# Side-chain preferences of a minibinder against a DUF86 domain-containing protein

A methionine lies at the centre of the site considered here, in a nonpolar patch of helical surface edged by aspartates and glutamates. It belongs to the target, a DUF86 domain-containing protein from Verrucomicrobiota.

Target sequence: MSRDKLYLRDILDSALLIQSHLAGLTQDSFQADIKTQDAVIRRFEIIGEAANRLSPEAQAAMPEVPWKLVRGMRNILAHDYDDVDLEEVWETAQHDLDGMIQVVGKFLTASAD

Starting binder sequence: LGFAFKVFLLVMAAKQAKSPAERRRLVAAVKRELAYVERNADPGLPVVQSALRRLRRAIRRYQ

The predicted pose of the binder on its target:
């Protein structure tokens, strides 16, 4: 519980930063913007690392989030981040971040003391 | 939730395969996910359209 909130805030903040970095971009402009690519990839890596540290209890409390898959991102990105497929990064950011933000954000709000 | 994460991991795992045997297994996993999505997911959803495109591309590239 106590450390889980720190990890969940890392996840939430990083997901929101990815969306902020990509706001107003197209896939084509993202593929031409190395600085934004590096920022986004780093934030996905942080999300995966934080998910890896999250307790089983916290993960079970948010079964809507595919925690096993989110944890797997850290290993993929750490292994060969220079050869990451940018379309995969773009599509993941476009389609799955909103759901994760909603679930984690709701949990943190409900758990606020 | 998580279709894009799953496709991301499958595609990158196949790309990063350490041996021809591992790549064949991981491409087989990509093919199984494609078949599952084709049979079970609503093709009208943008996330599903994205998943289909990405899985098919991975098969072309890494098979």
């Amino acid at each position: 519980m106590s450390r889980d909130k720190l990890y969940l805030r890392d996840i939430l903040d990083s997901a929101l930063l990815i969306q902020s970095h990509l706001a107003g971009l197209t896939q084509d402009s993202f593929q031409a913007d190395i600085k934004t690519q590096d920022a986004v990839i780093r934030r996905f890596e942080i999300i995966g690392e934080a998910a890896n540290r999250l307790s089983p209890e916290a993960q079970a409390a948010m079964p809507e989030v595919p925690w096993k898959l989110v944890r797997g991102m850290r290993n993929i990105l750490a292994h060969d981040y220079d050869d990451v497929d940018l379309e995969e990064v773009w599509e993941t950011a476009q389609h799955d971040l909103d759901g994760m933000i909603q679930v984690v954000g709701k949990f943190l709000t409900a758990s606020a003391d | 939730l998580g279709f894009a994460f799953k496709v991301f991991l499958l595609v990158m795992a196949a790309k990063q395969a350490k041996s021809p045997a591992e790549r064949r297994r991981l491409v087989a996993a990509v093919k199984r996910e494609l078949a599952y999505v084709e049979r079970n997911a609503d093709p009208g959803l943008p996330v599903v359209q994205s998943a289909l495109r990405r899985l098919r591309r991975a098969i072309r590239r890494y098979q």

The 63-residue binder lays its first helix across target Met73, while arginines on its third helix face target Asp85, Glu87, Glu88 and Glu91. All structures and rankings are predictions, with no measured affinity behind them. Each design mutates the reference, meaning the best binder so far, and is compared with it.

## Leu1Met and Met12Gln

The design carrying Leu1Met and Met12Gln ranks level with the start, which remains the reference. In the N-terminal loop, Met1 keeps the leucine's contacts and adds target Met100. On the first helix, Gln12 trades packing against target Val84 and Asp85 for hydrogen bonds to the backbone of Asp83 and Asp85, possibly an even exchange.

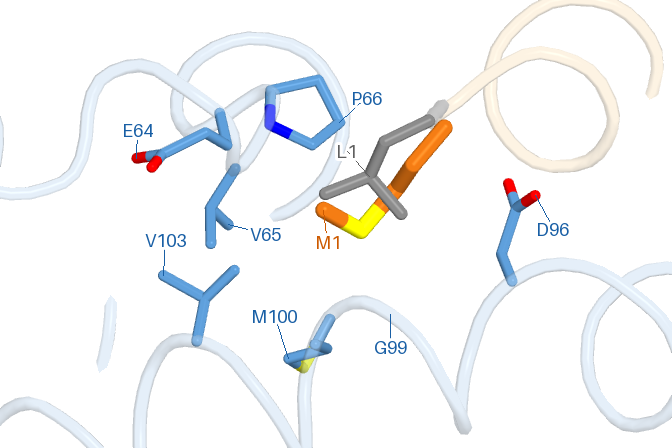
Leu1Met near target Pro66 and Met100, with the old side chain gray, the new one orange and target residues blue. These views use one predicted model apiece and draw its polar contacts as dashes; the discussion ignores those that don't recur across predictions.

## Phe5Ile and Arg57Val

Combining Phe5Ile with Arg57Val leaves the ranking essentially unchanged, and neither is kept. Ile5, on the first helix, still meets target Leu69 and Met73 but no longer reaches Val70 or Met100. Val57 forfeits the salt bridges to target Asp85, Glu87 and Glu88, suggesting that these are dispensable.

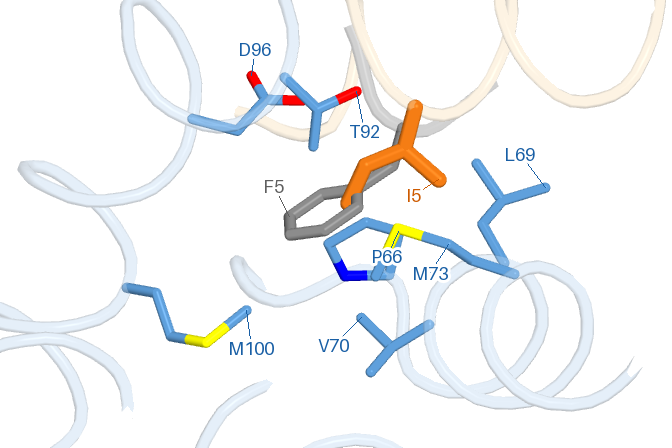
Phe5Ile among target Leu69, Val70, Met73 and Met100.

## Leu9His

Leu9His outperforms the reference in silico and is carried forward. The first-helix leucine rests against target Leu69, Gly72 and Met73. Histidine exchanges Met73 for Ile76 and hydrogen-bonds to the Leu69 backbone. Its ring probably suits this position because it can both pack and satisfy a polar backbone group.

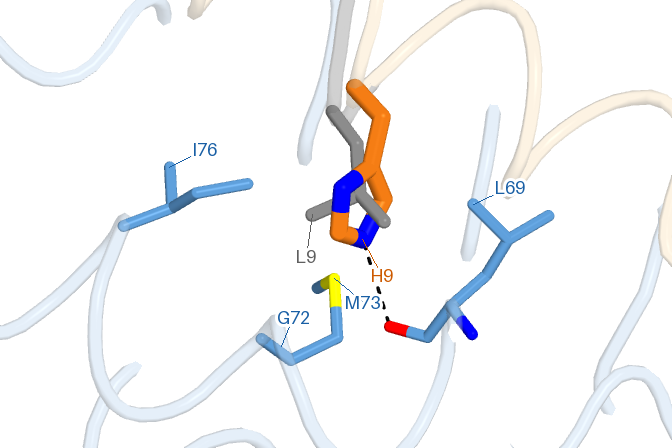
Leu9His beside target Leu69, Gly72, Met73 and Ile76.

## Gly2Val and Arg54Leu

With Gly2Val and Arg54Leu, the design ranks worse and is set aside. Loop residue 2 touches target Pro66 in place of its backbone hydrogen bond to Asp96, and binder Leu1 loses some packing. Leu54 lies against the target's glutamates without the arginine's salt bridge to Glu88. Either mutation could be responsible.

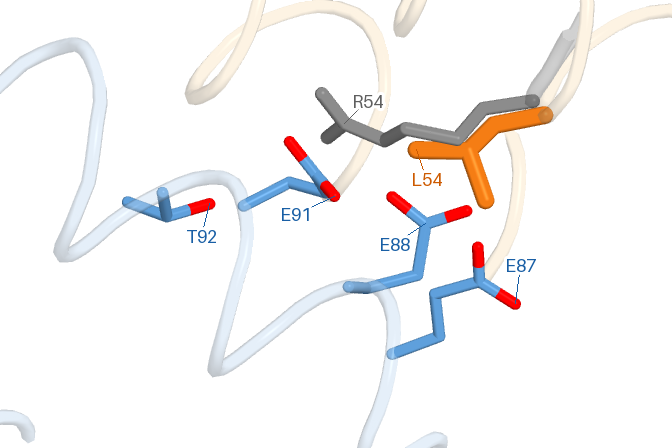
Arg54Leu facing target Glu87, Glu88 and Glu91.

## Pro46Glu and Arg57Lys

Pro46Glu with Arg57Lys roughly ties the reference, which stands. On the third helix, Glu46 turns a marginal contact with target His95 into a hydrogen bond, but brings negative charge near Glu91, perhaps cancelling the benefit. Lys57 retains salt bridges to target Asp85 and Glu87, though not Glu88.

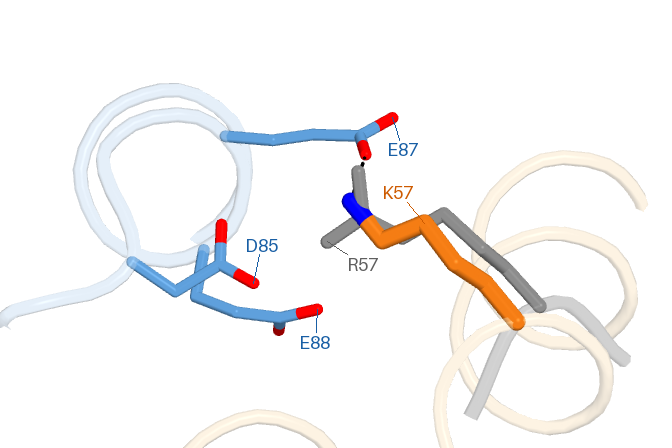
Arg57Lys opposite target Asp85, Glu87 and Glu88.

## Pro46Met

Pro46Met makes no appreciable difference to the ranking and is not retained. Like proline, methionine only grazes target His95, so the longer side chain apparently finds little to engage.

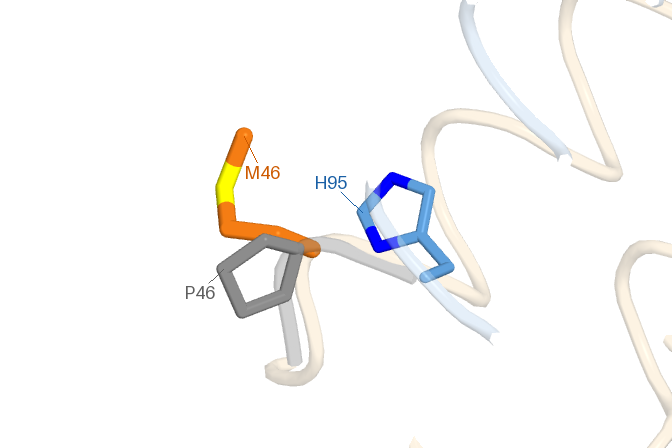
Pro46Met near target His95.

## Phe8His

The Phe8His design underperforms in silico by a wide margin and is dropped. From the first helix, Phe8 contacts target Met73, Ile76, Leu77, Glu88 and Val89. Histidine hydrogen-bonds to Glu88 and Thr92 but loses Ile76, Leu77 and Val89, while binder Gly2 and Ala4 lose their backbone bonds to target Asp96. The new polar bonds seem a poor substitute for hydrophobic packing.

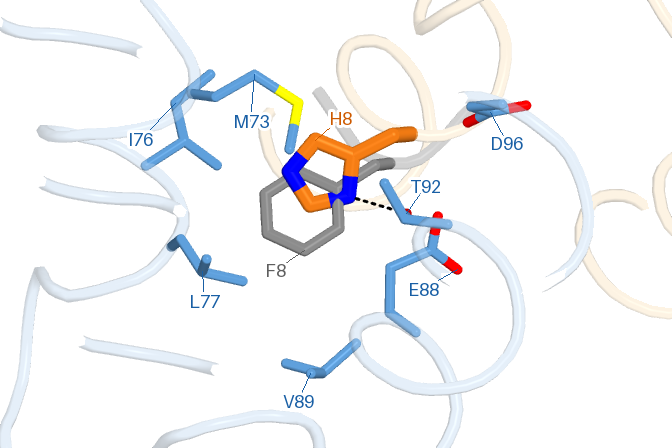
Phe8His among target Met73, Ile76, Glu88 and Thr92.

## Ala4Asn and Phe8Glu

Ala4Asn together with Phe8Glu ranks far worse, leaving the reference in place. No reliable pose is obtained, so the new contacts are unknown. A carboxylate in the largely nonpolar pocket of binder Phe8 would plausibly be costly, although asparagine might also disturb the fit of first-helix Ala4 against target Thr92 and Asp96.

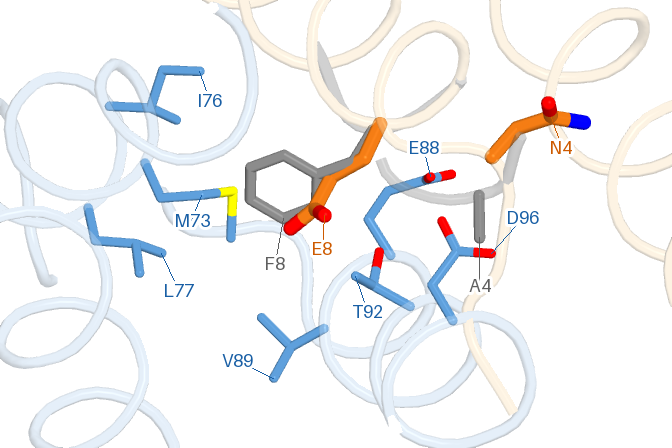
Phe8Glu and Ala4Asn laid onto the earlier design's pose, near target Met73, Val89, Thr92 and Asp96.

## Ala4Leu and Arg57Leu

The pairing of Ala4Leu and Arg57Leu ranks on a par with the reference and is not adopted. Leu4 touches target Asp96 without alanine's backbone hydrogen bond, and Leu57 merely brushes target Glu87. Added contacts, including binder Phe5 with target Met100 and binder Phe8 with target Thr92, may compensate.

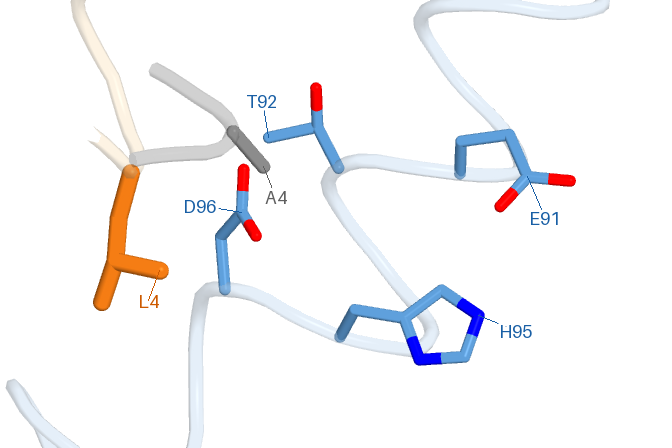
Ala4Leu beside target Thr92, His95 and Asp96.

## His9Ile and Arg54Met

Introducing His9Ile and Arg54Met gives a design that underperforms in silico and is discarded. Ile9 contacts target Leu69 and Met73, but its side chain cannot hydrogen-bond to the Leu69 backbone. Met54 stays against target Glu88 without a salt bridge. Both mutations remove a polar interaction, and their effects cannot be separated.

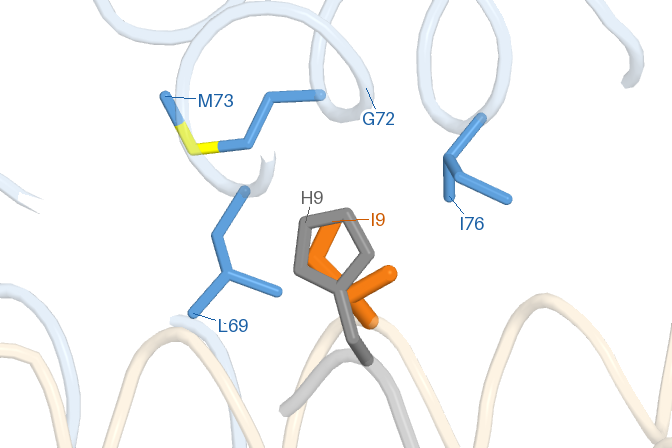
His9Ile alongside target Leu69, Gly72, Met73 and Ile76.

## Leu1Tyr and Phe5His

Leu1Tyr and Phe5His jointly rank far worse, and neither is kept. The model cannot place this binder with confidence. In the reference, Leu1 covers target Val65, Pro66 and Met100, and Phe5 covers target Phe44, Leu69, Val70 and Met73. More polar rings may be ill suited to this hydrophobic surface.

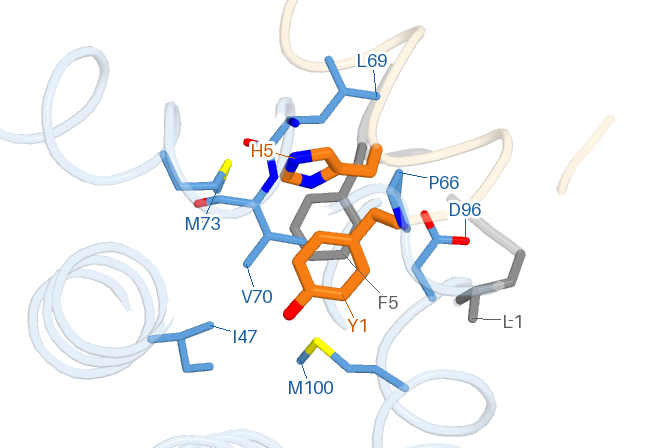
Leu1Tyr and Phe5His superimposed on the earlier design's pose, with target Pro66, Leu69, Met73 and Met100.

## Phe5Met and Leu26Ala

The design with Phe5Met and Leu26Ala ranks far better and becomes the reference. Met5 preserves packing against target Leu69, Val70, Met73 and Thr92 and the backbone bond to Asp96, while binder His9 gains contact with target Met73. Residue 26, on the second helix, has no persistent target contact in either form. A flexible methionine may fit more comfortably, or alanine may affect the binder's fold; the contacts do not explain so large a gain.

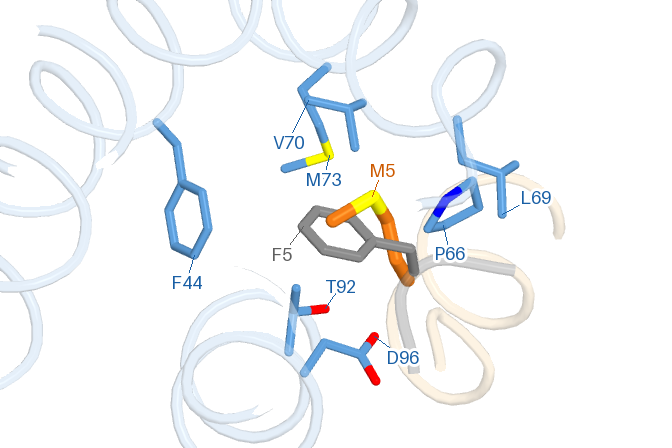
Phe5Met among target Leu69, Val70, Met73 and Thr92.

## Phe8Met and Arg57Lys

Phe8Met with Arg57Lys outperforms the reference in silico, and both are carried forward. Met8 maintains contact with target Met73, Ile76, Glu88 and Val89 and adds Thr92, whereas Lys57 pairs only with target Glu87. Methionine, unlike histidine or glutamate, keeps position 8 hydrophobic, which may help, although its contribution is not isolated.

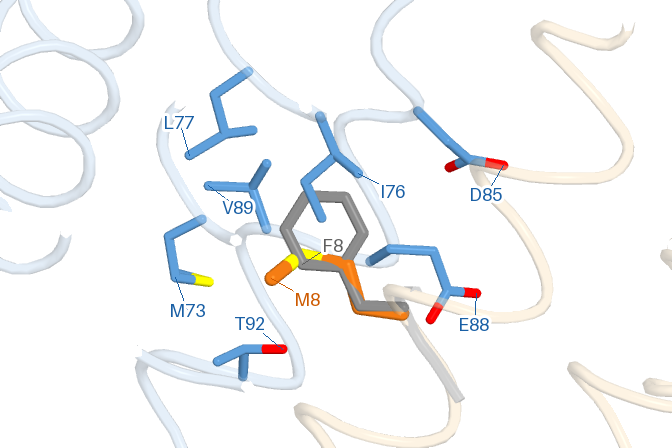
Phe8Met surrounded by target Met73, Ile76, Val89 and Thr92.

## Met5Arg and Lys57Arg

With Met5Arg and Lys57Arg, the design underperforms heavily in silico and is rejected. It yields no dependable pose from which to read contacts. Earlier references accommodate Arg57, so a plausible but unproven cause is the charge placed where Met5 meets target Leu69, Val70 and Met73.

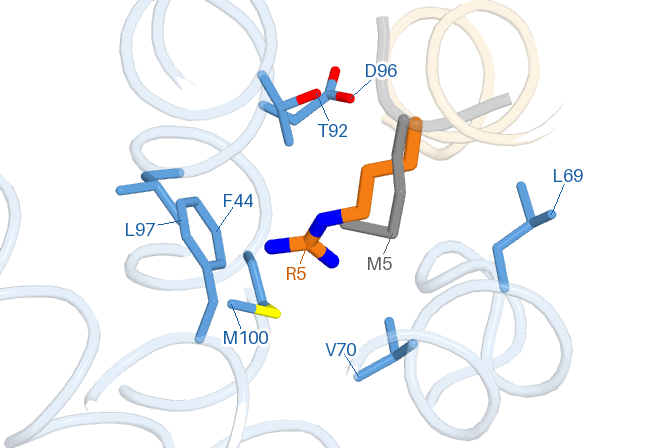
Met5Arg overlaid on the earlier design's pose, near target Leu69, Val70, Asp96 and Met100.

## Leu1Met and Phe3Leu

Leu1Met combined with Phe3Leu ranks better and replaces the reference. Met1 touches the same target residues as leucine: Glu64, Val65, Pro66, Gly99 and Met100. Early in the first helix, residue 3 goes from a backbone hydrogen bond with target Asp96 to a glancing contact. These contacts leave the improvement unexplained.

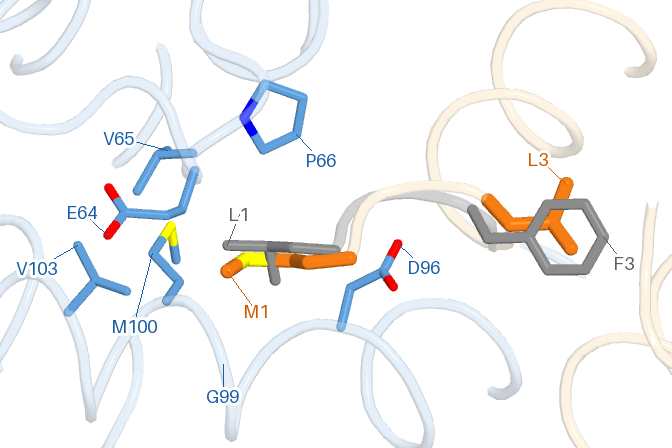
Leu1Met and Phe3Leu near target Pro66, Asp96 and Met100.

## Lys15Met and Val47Asn

Lys15Met and Val47Asn leave the ranking about where it is, so the reference holds. Met15, on the first helix, still lies along target Asp83, Val84 and Asp85 but loses lysine's hydrogen bond to the Asp82 backbone. On the third helix, Asn47 meets target His95 as valine does. The preserved packing may account for the tolerance.

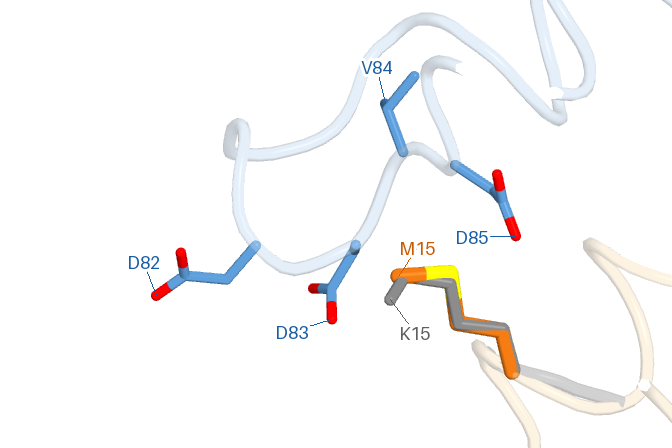
Lys15Met beside target Asp82, Asp83, Val84 and Asp85.

## The final design and the preferences of the site

The best design overall carries Leu1Met, Phe3Leu, Phe5Met, Phe8Met, Leu9His, Leu26Ala and Arg57Lys. It ranks far better than the start, and its interface is predicted with confidence.

Final binder sequence: MGLAMKVMHLVMAAKQAKSPAERRRAVAAVKRELAYVERNADPGLPVVQSALRRLRKAIRRYQ

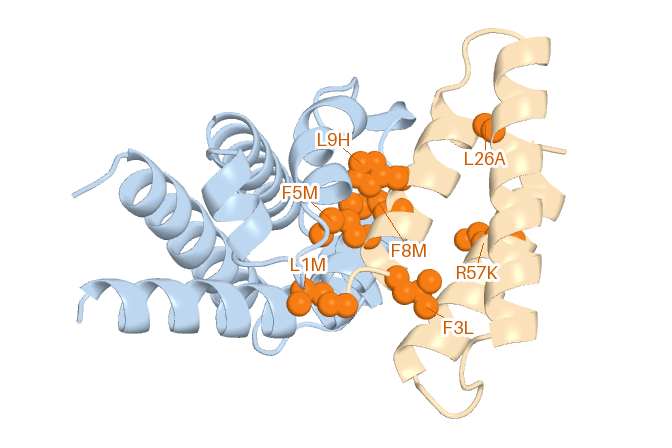
The whole final complex, with the target pale blue, the binder pale orange and side chains that differ from the start as orange spheres.

The predictions favor hydrophobic side chains at binder positions 5 and 8, packed around target Met73. Methionine occupies both in the best design, although each arrives with a second mutation. Around this core, they favor a nonpolar residue 1 near target Pro66 and Met100, and a histidine at position 9 that can hydrogen-bond to the backbone of target Leu69.

Along the acidic rim, binder Arg54 appears worth keeping opposite target Glu88, since both double mutants that replace it rank worse. Positions 12, 15, 46, 47 and 57 tolerate the substitutions tried, so not every salt bridge or hydrogen bond seems to matter. Above all, the predictions argue against polar or charged side chains at positions 5 and 8, where every design containing one ranks far worse.